# Nanobody mutations against a bacterial sulfotransferase family protein

The target is a bacterial sulfotransferase family protein.

Target sequence: MISLQKHFLFVHIPKTAGNSIQTALRDYSEDQLVALRKEQDGIERFGLRNPKYNIKKHSTLAEYRDALENEQFRSLYKFSCVRNPWDRMVSYYFTPTQSPETWDRKKFRKMISKIVSVADYLRLDQDDEDPFTNVDYIMRFENLAEDFRTVCGKVGISAATLPRYNRSNREHYSKYYDDELRELVRTQFAAEIERFGYTFEER

Starting nanobody, numbered sequentially along the chain: EVQLVESGGGLVQTGDSLRLSCAASGSDIGNYFMAWFRQAPGKQRELVARVPFFGAAYYADFAKVRFTISRDTAKQTVYLQMSSLRPEDTAVYYCAVDRSSLDYWGQGTQVTVSS

Backbone model:
């Protein structure tokens, strides 16, 4: 999401509350939240179009850099959101566009290997040692209301509130893991796990 | 660690100008956003202006005409030039820097504008 009015760039990483964030901030953005598919309302579930820039809903930071003029990209206040990767993978599996009624371990395992990490969403150069320094602020899904209030203050927005989430009524994410799947997520998403001190929490 | 020290606050009259300074020490802040915030009594802290290391500054609507943010990279210092001051500009002014959710704040400097 790009705001020329408030001079910010939000990198929407999938399954980190980005829909609620973009909905709350849409009046400050030139981005258009649109219904691209019949199951979307264009408000809470949406695609994205921008009339000026060749960007998409889940553009990486590097894709934003390539779509913007260099000075404009450098001048924007950049932020994103991170989530516990074990929780994020379960959230990804149960999206409405996948068949969420049945658990299939083989499908879940295949999905994990294809999901782009938070570190890779924020990477600008192949050899970036710490991609998280490429943005100015990173919200945590686990502290979203407070972190969103902080970001709003930093970008000069005083009255924005997040839409209330209906929490999934699925079990705690730990119920979907065995030792192999737990380790697969740990190794694939090691950068964000280490940077943010995430742990696998058994419940 | 980054330490921020604001200076240049004080008591002034309506219509006066004032220049605030914020000196950073401890670590190099070369890639950080630097900003000024203010907090009036009983109000929430609000953004005044922010400046990237490279590129144009951003101003809150109340500051666009009357205030100018600038930085001196060699001195690790950010400035806020305030002109045409009004009683509603009375606040504690804070300097801040941001990088990857590591934010640093100064202690604040009081600006009081009498009518």
């Amino acid at each position: 999401m790009i705001s020329l009015q408030k001079h910010f760039l939000f990198v929407h990483i999938p399954k980190t509350a980005g829909n609620s964030i973009q909905t709350a901030l849409r009046d400050y953005s030139e981005d258009q939240l649109v219904a691209l598919r019949k199951e979307q309302d264009g408000i809470e579930r949406f695609g994205l179009r921008n009339p000026k820039y060749n960007i998409k809903k889940h553009s990486t930071l590097a894709e934003y850099r390539d779509a913007l003029e260099n000075e404009q990209f450098r001048s924007l206040y950049k932020f994103s959101c991170v989530r516990n990767p074990w929780d994020r993978m379960v959230s990804y599996y149960f999206t409405p566009t996948q068949s969420p009624e049945t658990w299939d371990r083989k499908k879940f395992r295949k999905m994990i290997s294809k999901i782009v990490s938070v570190a890779d969403y924020l990477r600008l150069d192949q050899d970036d040692e710490d991609p998280f320094t490429n943005v100015d602020y990173i919200m945590r899904f686990e502290n979203l209301a407070e972190d969103f209030r902080t970001v709003c203050g930093k970008v000069g927005i005083s009255a924005a509130t997040l839409p209330r989430y209906n929490r999934s009524n699925r079990e705690h994410y730990s119920k979907y893991y065995d030792d192999e799947l737990r380790e697969l997520v740990r190794t694939q998403f090691a950068a964000e796990i280490e940077r943010f001190g995430y742990t696998f929490e058994e419940r | 660690e980054v330490q921020l020290v604001e200076s240049g606050g004080g008591l002034v009259q309506t219509g006066d100008s004032l220049r605030l300074s914020c000196a950073a020490s401890g670590s190099d802040i070369g890639n950080y956003f630097m900003a000024w915030f203010r907090q009036a009594p009983g109000k929430q802290r609000e953004l005044v202006a922010r400046v990237p290391f490279f590129g144009a500054a951003y101003y809150a609507d109340f500051a666009k005409v009357r205030f100018t943010i600038s930085r001196d990279t060699a001195k690790q210092t950010v400035y806020l030039q305030m002109s045409s001051l009004r009683p509603e500009d009375t606040a504690v002014y804070y300097c801040a820097v941001d990088r990857s959710s590591l934010d640093y704040w100064g202690q604040g400097t009081q600006v009081t504008v009498s009518s």

All structures and binding effects described here are computed predictions, and none has been measured.

## Positions across the CDRs

The first mutant carries I29V in CDR1, where the binder's I29 makes no lasting contact with the target. This variant is predicted to bind more tightly than the starting design and becomes the baseline, the design on which further mutations are made. V29 makes no lasting contact either, so the interface does not explain the gain. The smaller side chain may change how the loop settles.

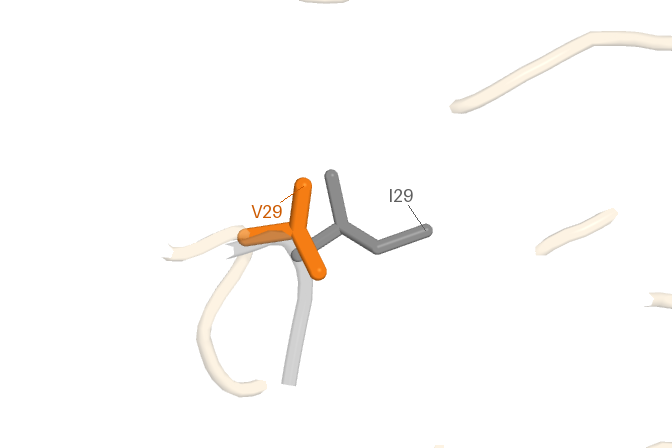
Close-up of I29V with no target residue near enough to draw, in the colours used for all close-ups: old side chain gray, new side chain orange, target blue. Throughout, dashed lines are the polar contacts of just the one model drawn; the text goes by what most predictions agree on, which may be fewer bonds.

Y58F removes the hydroxyl from a CDR2 tyrosine that hydrogen-bonds to the target's K6 and rests against its K6 and H7. Modelled in complex with the target, the variant seems about as strong a binder as the baseline, and it is not kept. F58 loses the hydrogen bond but still lies against both residues, suggesting that the ring matters more than the hydroxyl.

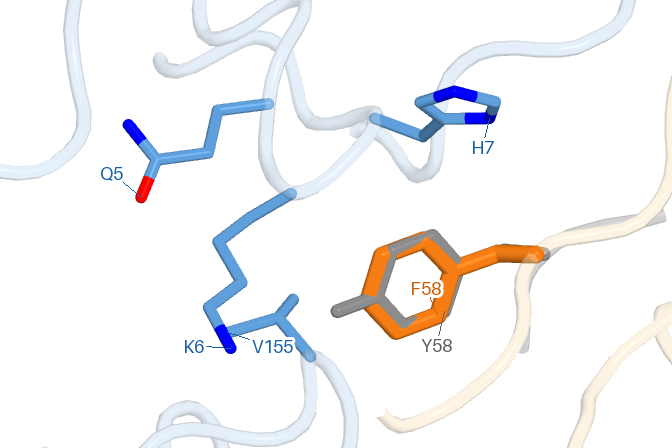
Y58F with target residues Q5, K6, H7 and V155.

S100W replaces a CDR3 serine that, in this baseline, sits against the target's T133. In this variant, the computed association is far weaker, and the serine stays. No reliable binding pose emerges, so there are no new contacts to inspect. The bulky indole probably cannot fit where a small residue brings the loop close to the target.

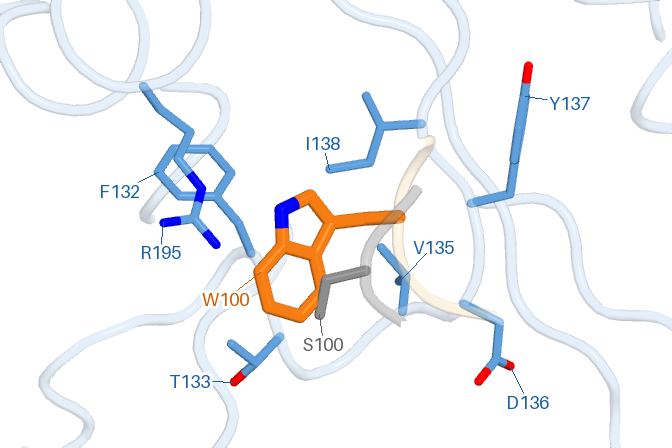
S100W with target residues F132, T133, V135, D136, Y137, I138 and R195.

## CDR1, CDR2 and the edge of CDR3

The next mutant combines N31G in CDR1 with F54K in CDR2. The binder's N31 has no persistent contact, while its F54 leans on the target's R74. The variant is predicted to bind far more tightly and becomes the baseline. G31 remains out of contact, K54 still lies against R74, and the backbone of the binder's A56 gains a hydrogen bond to the target's S75. Lysine beside arginine offers no charge attraction, so a better seating of the loops is a more plausible cause. Neither mutation can be credited alone.

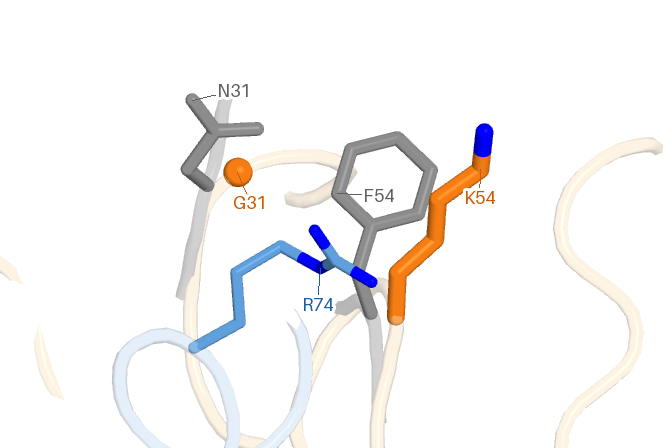
F54K and N31G with target residue R74.

F33Y in CDR1 is paired with Y58F in CDR2. The binder's F33 nestles against the target's L76, Y77 and D136, and its Y58 rests on the target's K6 and H7, hydrogen-bonding to K6. The modelled variant appears to be a far weaker binder, and both mutations are dropped. Y33 keeps its neighbours and adds hydrogen bonds to the target backbone at S75 and Y77, while F58 again loses the bond to K6.

Y58F alone made little difference on an earlier baseline, so suspicion falls on F33Y, although it is not isolated here. Burying a hydroxyl means stripping away its water, and the new hydrogen bonds may not repay that cost.

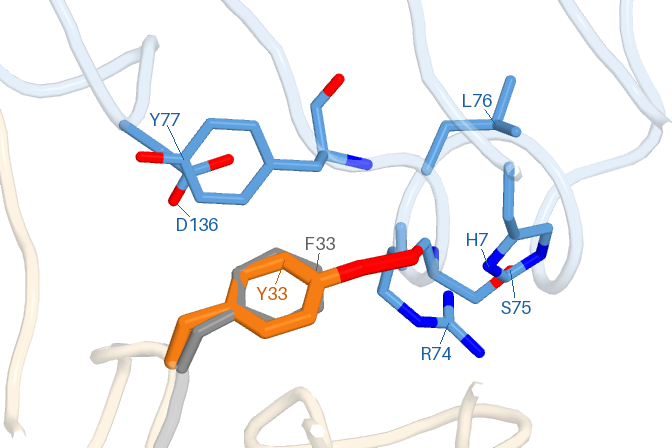
F33Y with target residues H7, R74, S75, L76, Y77 and D136.

D28T, G31R and F33P change CDR1 together. Of the original residues, only F33 holds a steady contact, against the target's L76, Y77 and D136. In this variant, predicted binding is far weaker, and the baseline stands. The model finds no dependable pose. Proline removes the aromatic ring and constrains the backbone, which could account for the loss, but the other mutations may contribute.

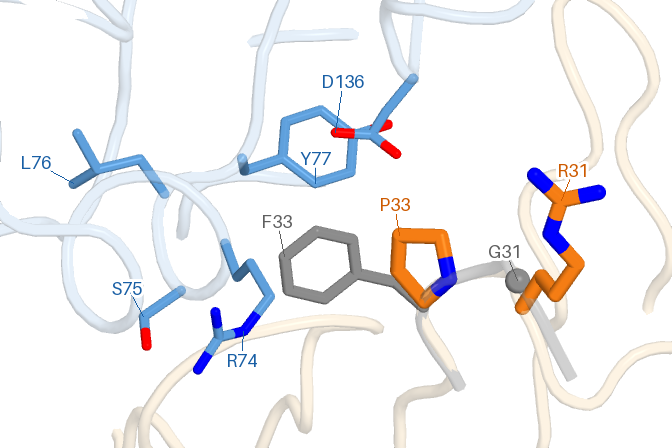
F33P and G31R, overlaid on the baseline pose, with target residues R74, S75, L76, Y77 and D136.

R99M removes a positive charge from CDR3, at a position with no sustained target contact. The variant is expected to bind less tightly than the baseline and is set aside. M99 forms no sustained contact either, leaving the decline unexplained by the interface.

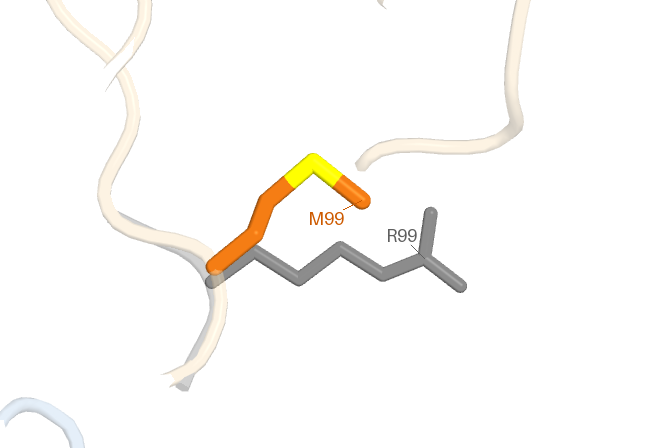
R99M, with no target residue near enough to draw.

F33S in CDR1 comes with G55N and Y58N in CDR2. The binder's F33 lies against the target's L76, Y77 and D136, and its G55 grazes the target's E71 and S75. Its Y58 rests on the target's K6 and H7 and hydrogen-bonds to K6. As modelled, the variant looks like a far weaker binder and is not retained. It has no trustworthy pose. Exchanging both rings for small polar groups probably removes much of the packing surface, though the effects cannot be separated.

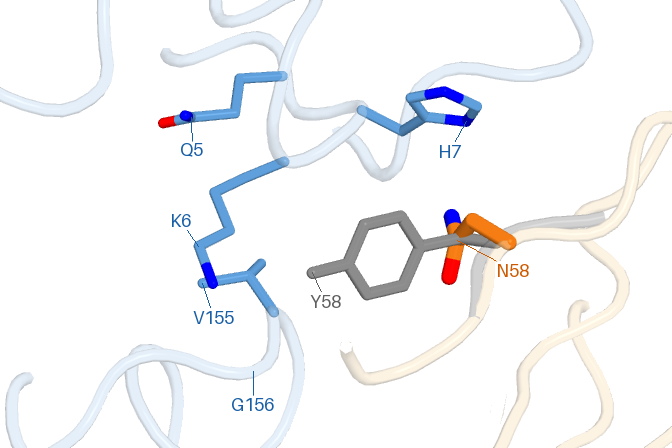
Y58N, overlaid on the baseline pose, with target residues Q5, K6, H7, V155 and G156.

## CDR3 and its surroundings

D103F replaces a CDR3 aspartate that lies against the target's K154 and forms a salt bridge with it. In this variant, the computed interaction is stronger, making it the new baseline. F103 gives up the salt bridge but stays against K154. A lysine has a long hydrocarbon stem that an aromatic ring can cover, and the binder's D98 remains available to pair with the charged tip. This division of labour may suit K154 better than a second acid does.

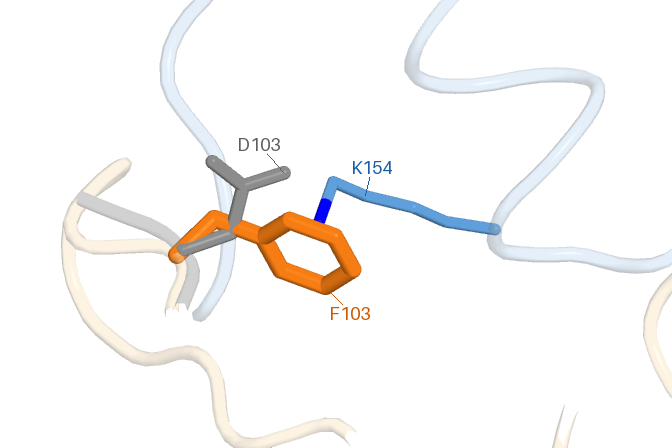
D103F with target residue K154.

The next mutant joins F53G in CDR2 with R99M and L102P in CDR3. The binder's F53 and L102 have no stable contacts, and its R99 now just brushes the target's D136. The variant is predicted to bind more tightly, and all three mutations carry forward.

G53 and P102 stay out of contact, while M99 skims the target's D136 and R195. The binder's S100 gains a hydrogen bond to the target backbone at V135, and its own backbone gains one to the target's R195. Meanwhile, the binder's P52 and K54 lose contact with the target's S75 and R74 respectively, and its S101 loses a backbone bond to the target's D136. The loops appear to rearrange, perhaps helped by the rigid proline, but no single mutation is isolated. R99M was unfavourable alone on an earlier baseline, so it is either context-dependent or outweighed here.

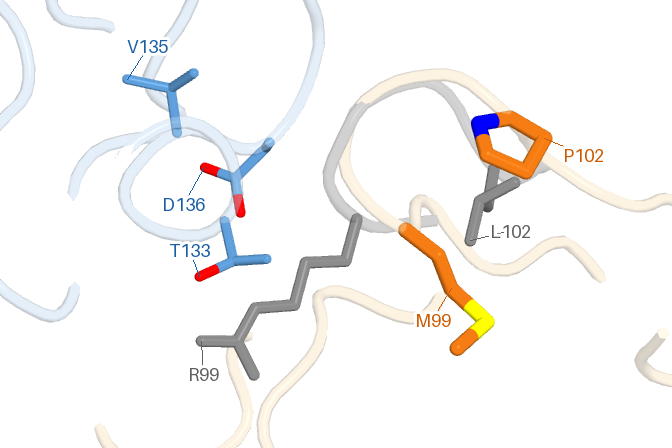
R99M and L102P with target residues T133, V135 and D136.

S101A removes the CDR3 hydroxyl that hydrogen-bonds to the target backbone at I138. In the modelled complex, the variant is seemingly a far weaker binder, so S101 is kept. A101 makes only glancing contact with the target's R195, and the binder's neighbouring S100 loses its hydrogen bonds to the target's R195 and F132 backbone. The S101 hydroxyl therefore seems to position this stretch of loop as well as forming its own bond.

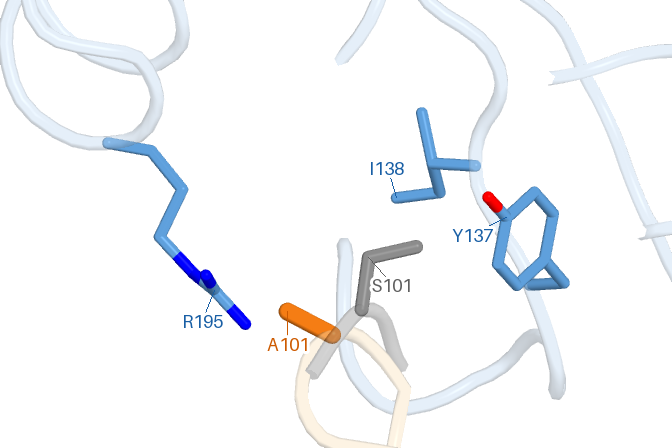
S101A with target residues Y137, I138 and R195.

## Around the target's Y77

R50D reverses the charge of a CDR2 arginine that lies against the target's Y77 and hydrogen-bonds to the target backbone at K6, H7, K154 and V155. In this variant, the predicted association is far weaker, and the mutation is discarded. No convincing pose is found. Arginine can reach and donate hydrogen bonds to backbone carbonyls on separate segments of the target. The short, negative aspartate cannot, which likely explains the loss.

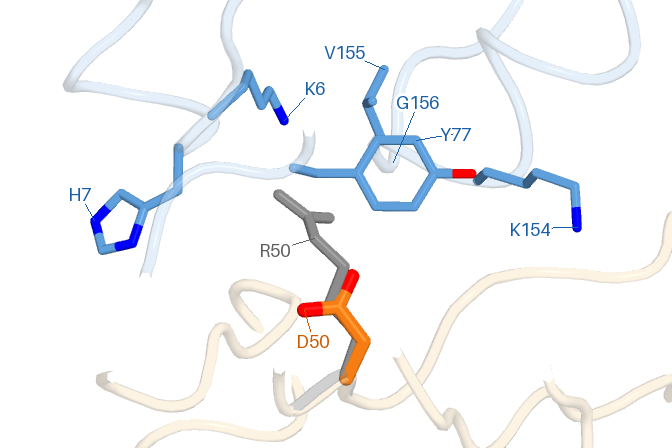
R50D, overlaid on the baseline pose, with target residues K6, H7, Y77, K154, V155 and G156.

F33G in CDR1 is combined with G55A in CDR2. The binder's F33 sits against the target's L76, Y77 and D136, while its G55 lightly contacts the target's E71 and S75. The variant is computed to bind far less tightly, leaving the baseline unchanged. Its placement on the target is uncertain. Losing the ring probably leaves a gap, although the added methyl at position 55 could also crowd the target or strain the loop.

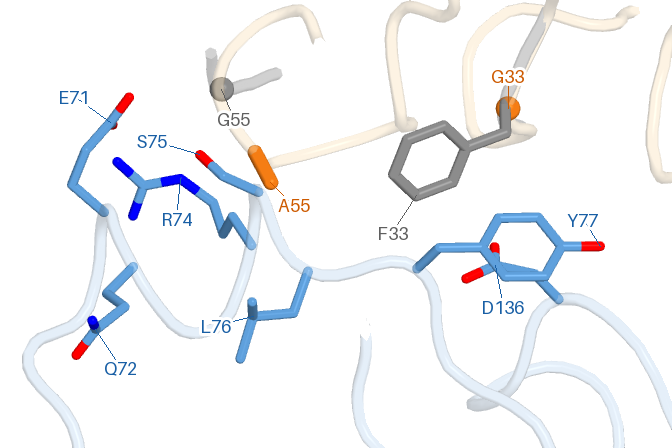
F33G and G55A, overlaid on the baseline pose, with target residues E71, Q72, R74, S75, L76, Y77 and D136.

D98Q changes a CDR3 aspartate that nestles against the target's Y77 and K154, with a hydrogen bond to the former and a salt bridge to the latter. The modelled variant appears to be a far weaker binder and is not adopted. It settles into no reliable pose. Glutamine is neutral and longer, so it cannot form the salt bridge and may misalign the bond to Y77.

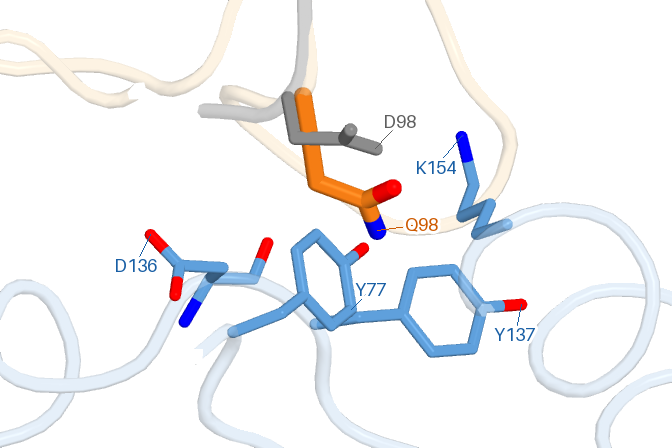
D98Q with target residues Y77, D136, Y137 and K154, overlaid on the baseline pose.

R50H in CDR2 accompanies D98E and S101I in CDR3. The binder's R50 bonds to the target backbone at K6, H7, K154 and V155 and rests on the target's Y77. Its D98 engages the target's Y77 and K154, and its S101 bonds to the target backbone at I138. In this variant, predicted binding is far weaker, and none of the mutations is kept. No credible pose results. Histidine has less reach than arginine, glutamate pushes the charge farther out, and isoleucine lacks a hydroxyl, so any of them could be responsible.

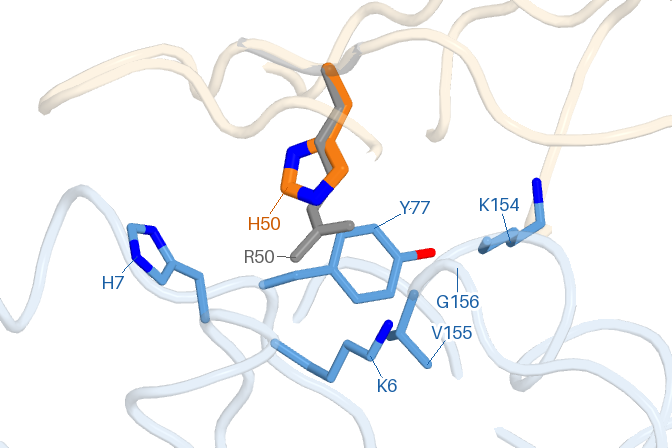
R50H, overlaid on the baseline pose, with target residues K6, H7, Y77, K154, V155 and G156.

## The whole interface

The best design carries I29V, N31G, F53G, F54K, R99M, L102P and D103F. It is predicted to bind far more tightly than the starting nanobody, and its interface is modelled with confidence.

Final sequence: EVQLVESGGGLVQTGDSLRLSCAASGSDVGGYFMAWFRQAPGKQRELVARVPGKGAAYYADFAKVRFTISRDTAKQTVYLQMSSLRPEDTAVYYCAVDMSSPFYWGQGTQVTVSS

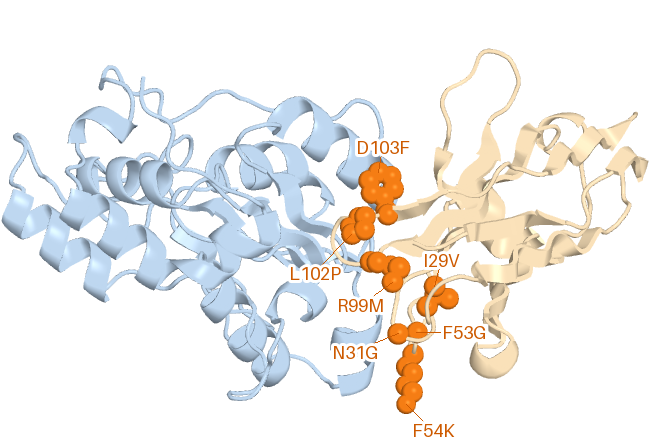
The whole final complex, with the target pale blue, the binder pale orange and side chains that differ from the start as orange spheres.

The predictions favor a binder with precisely placed polar groups. Its R50 bridges the target backbone at K6, H7, K154 and V155, and its D98 links the target's Y77 and K154. Small serines at binder positions 100 and 101 bond to the target backbone at F132, V135, D136 and I138. Single mutations support keeping each of these residues.

Aromatic rings surround this core. The binder's F33 covers the target's L76, Y77 and D136, although the evidence for it comes only from combined mutations. Binder position 58 accepts tyrosine or phenylalanine against the target's K6 and H7. The binder's F103, preferred over aspartate, ends up against the target's Y137, T150 and K154. The framework residues F37 and L47 also touch the target at G153, K154 and G156, and the binder's A56 backbone bonds to the target's E71 and S75, but these positions are untested.

On the binder, the predictions argue against reversing the charge at position 50, neutralising 98, adding a bulky ring at 100, removing the hydroxyl at 101 and, less directly, replacing F33. They also favor exploring loop positions outside the contact surface and judging each change in context, since an added hydrogen bond or a salt bridge does not by itself ensure tighter predicted binding.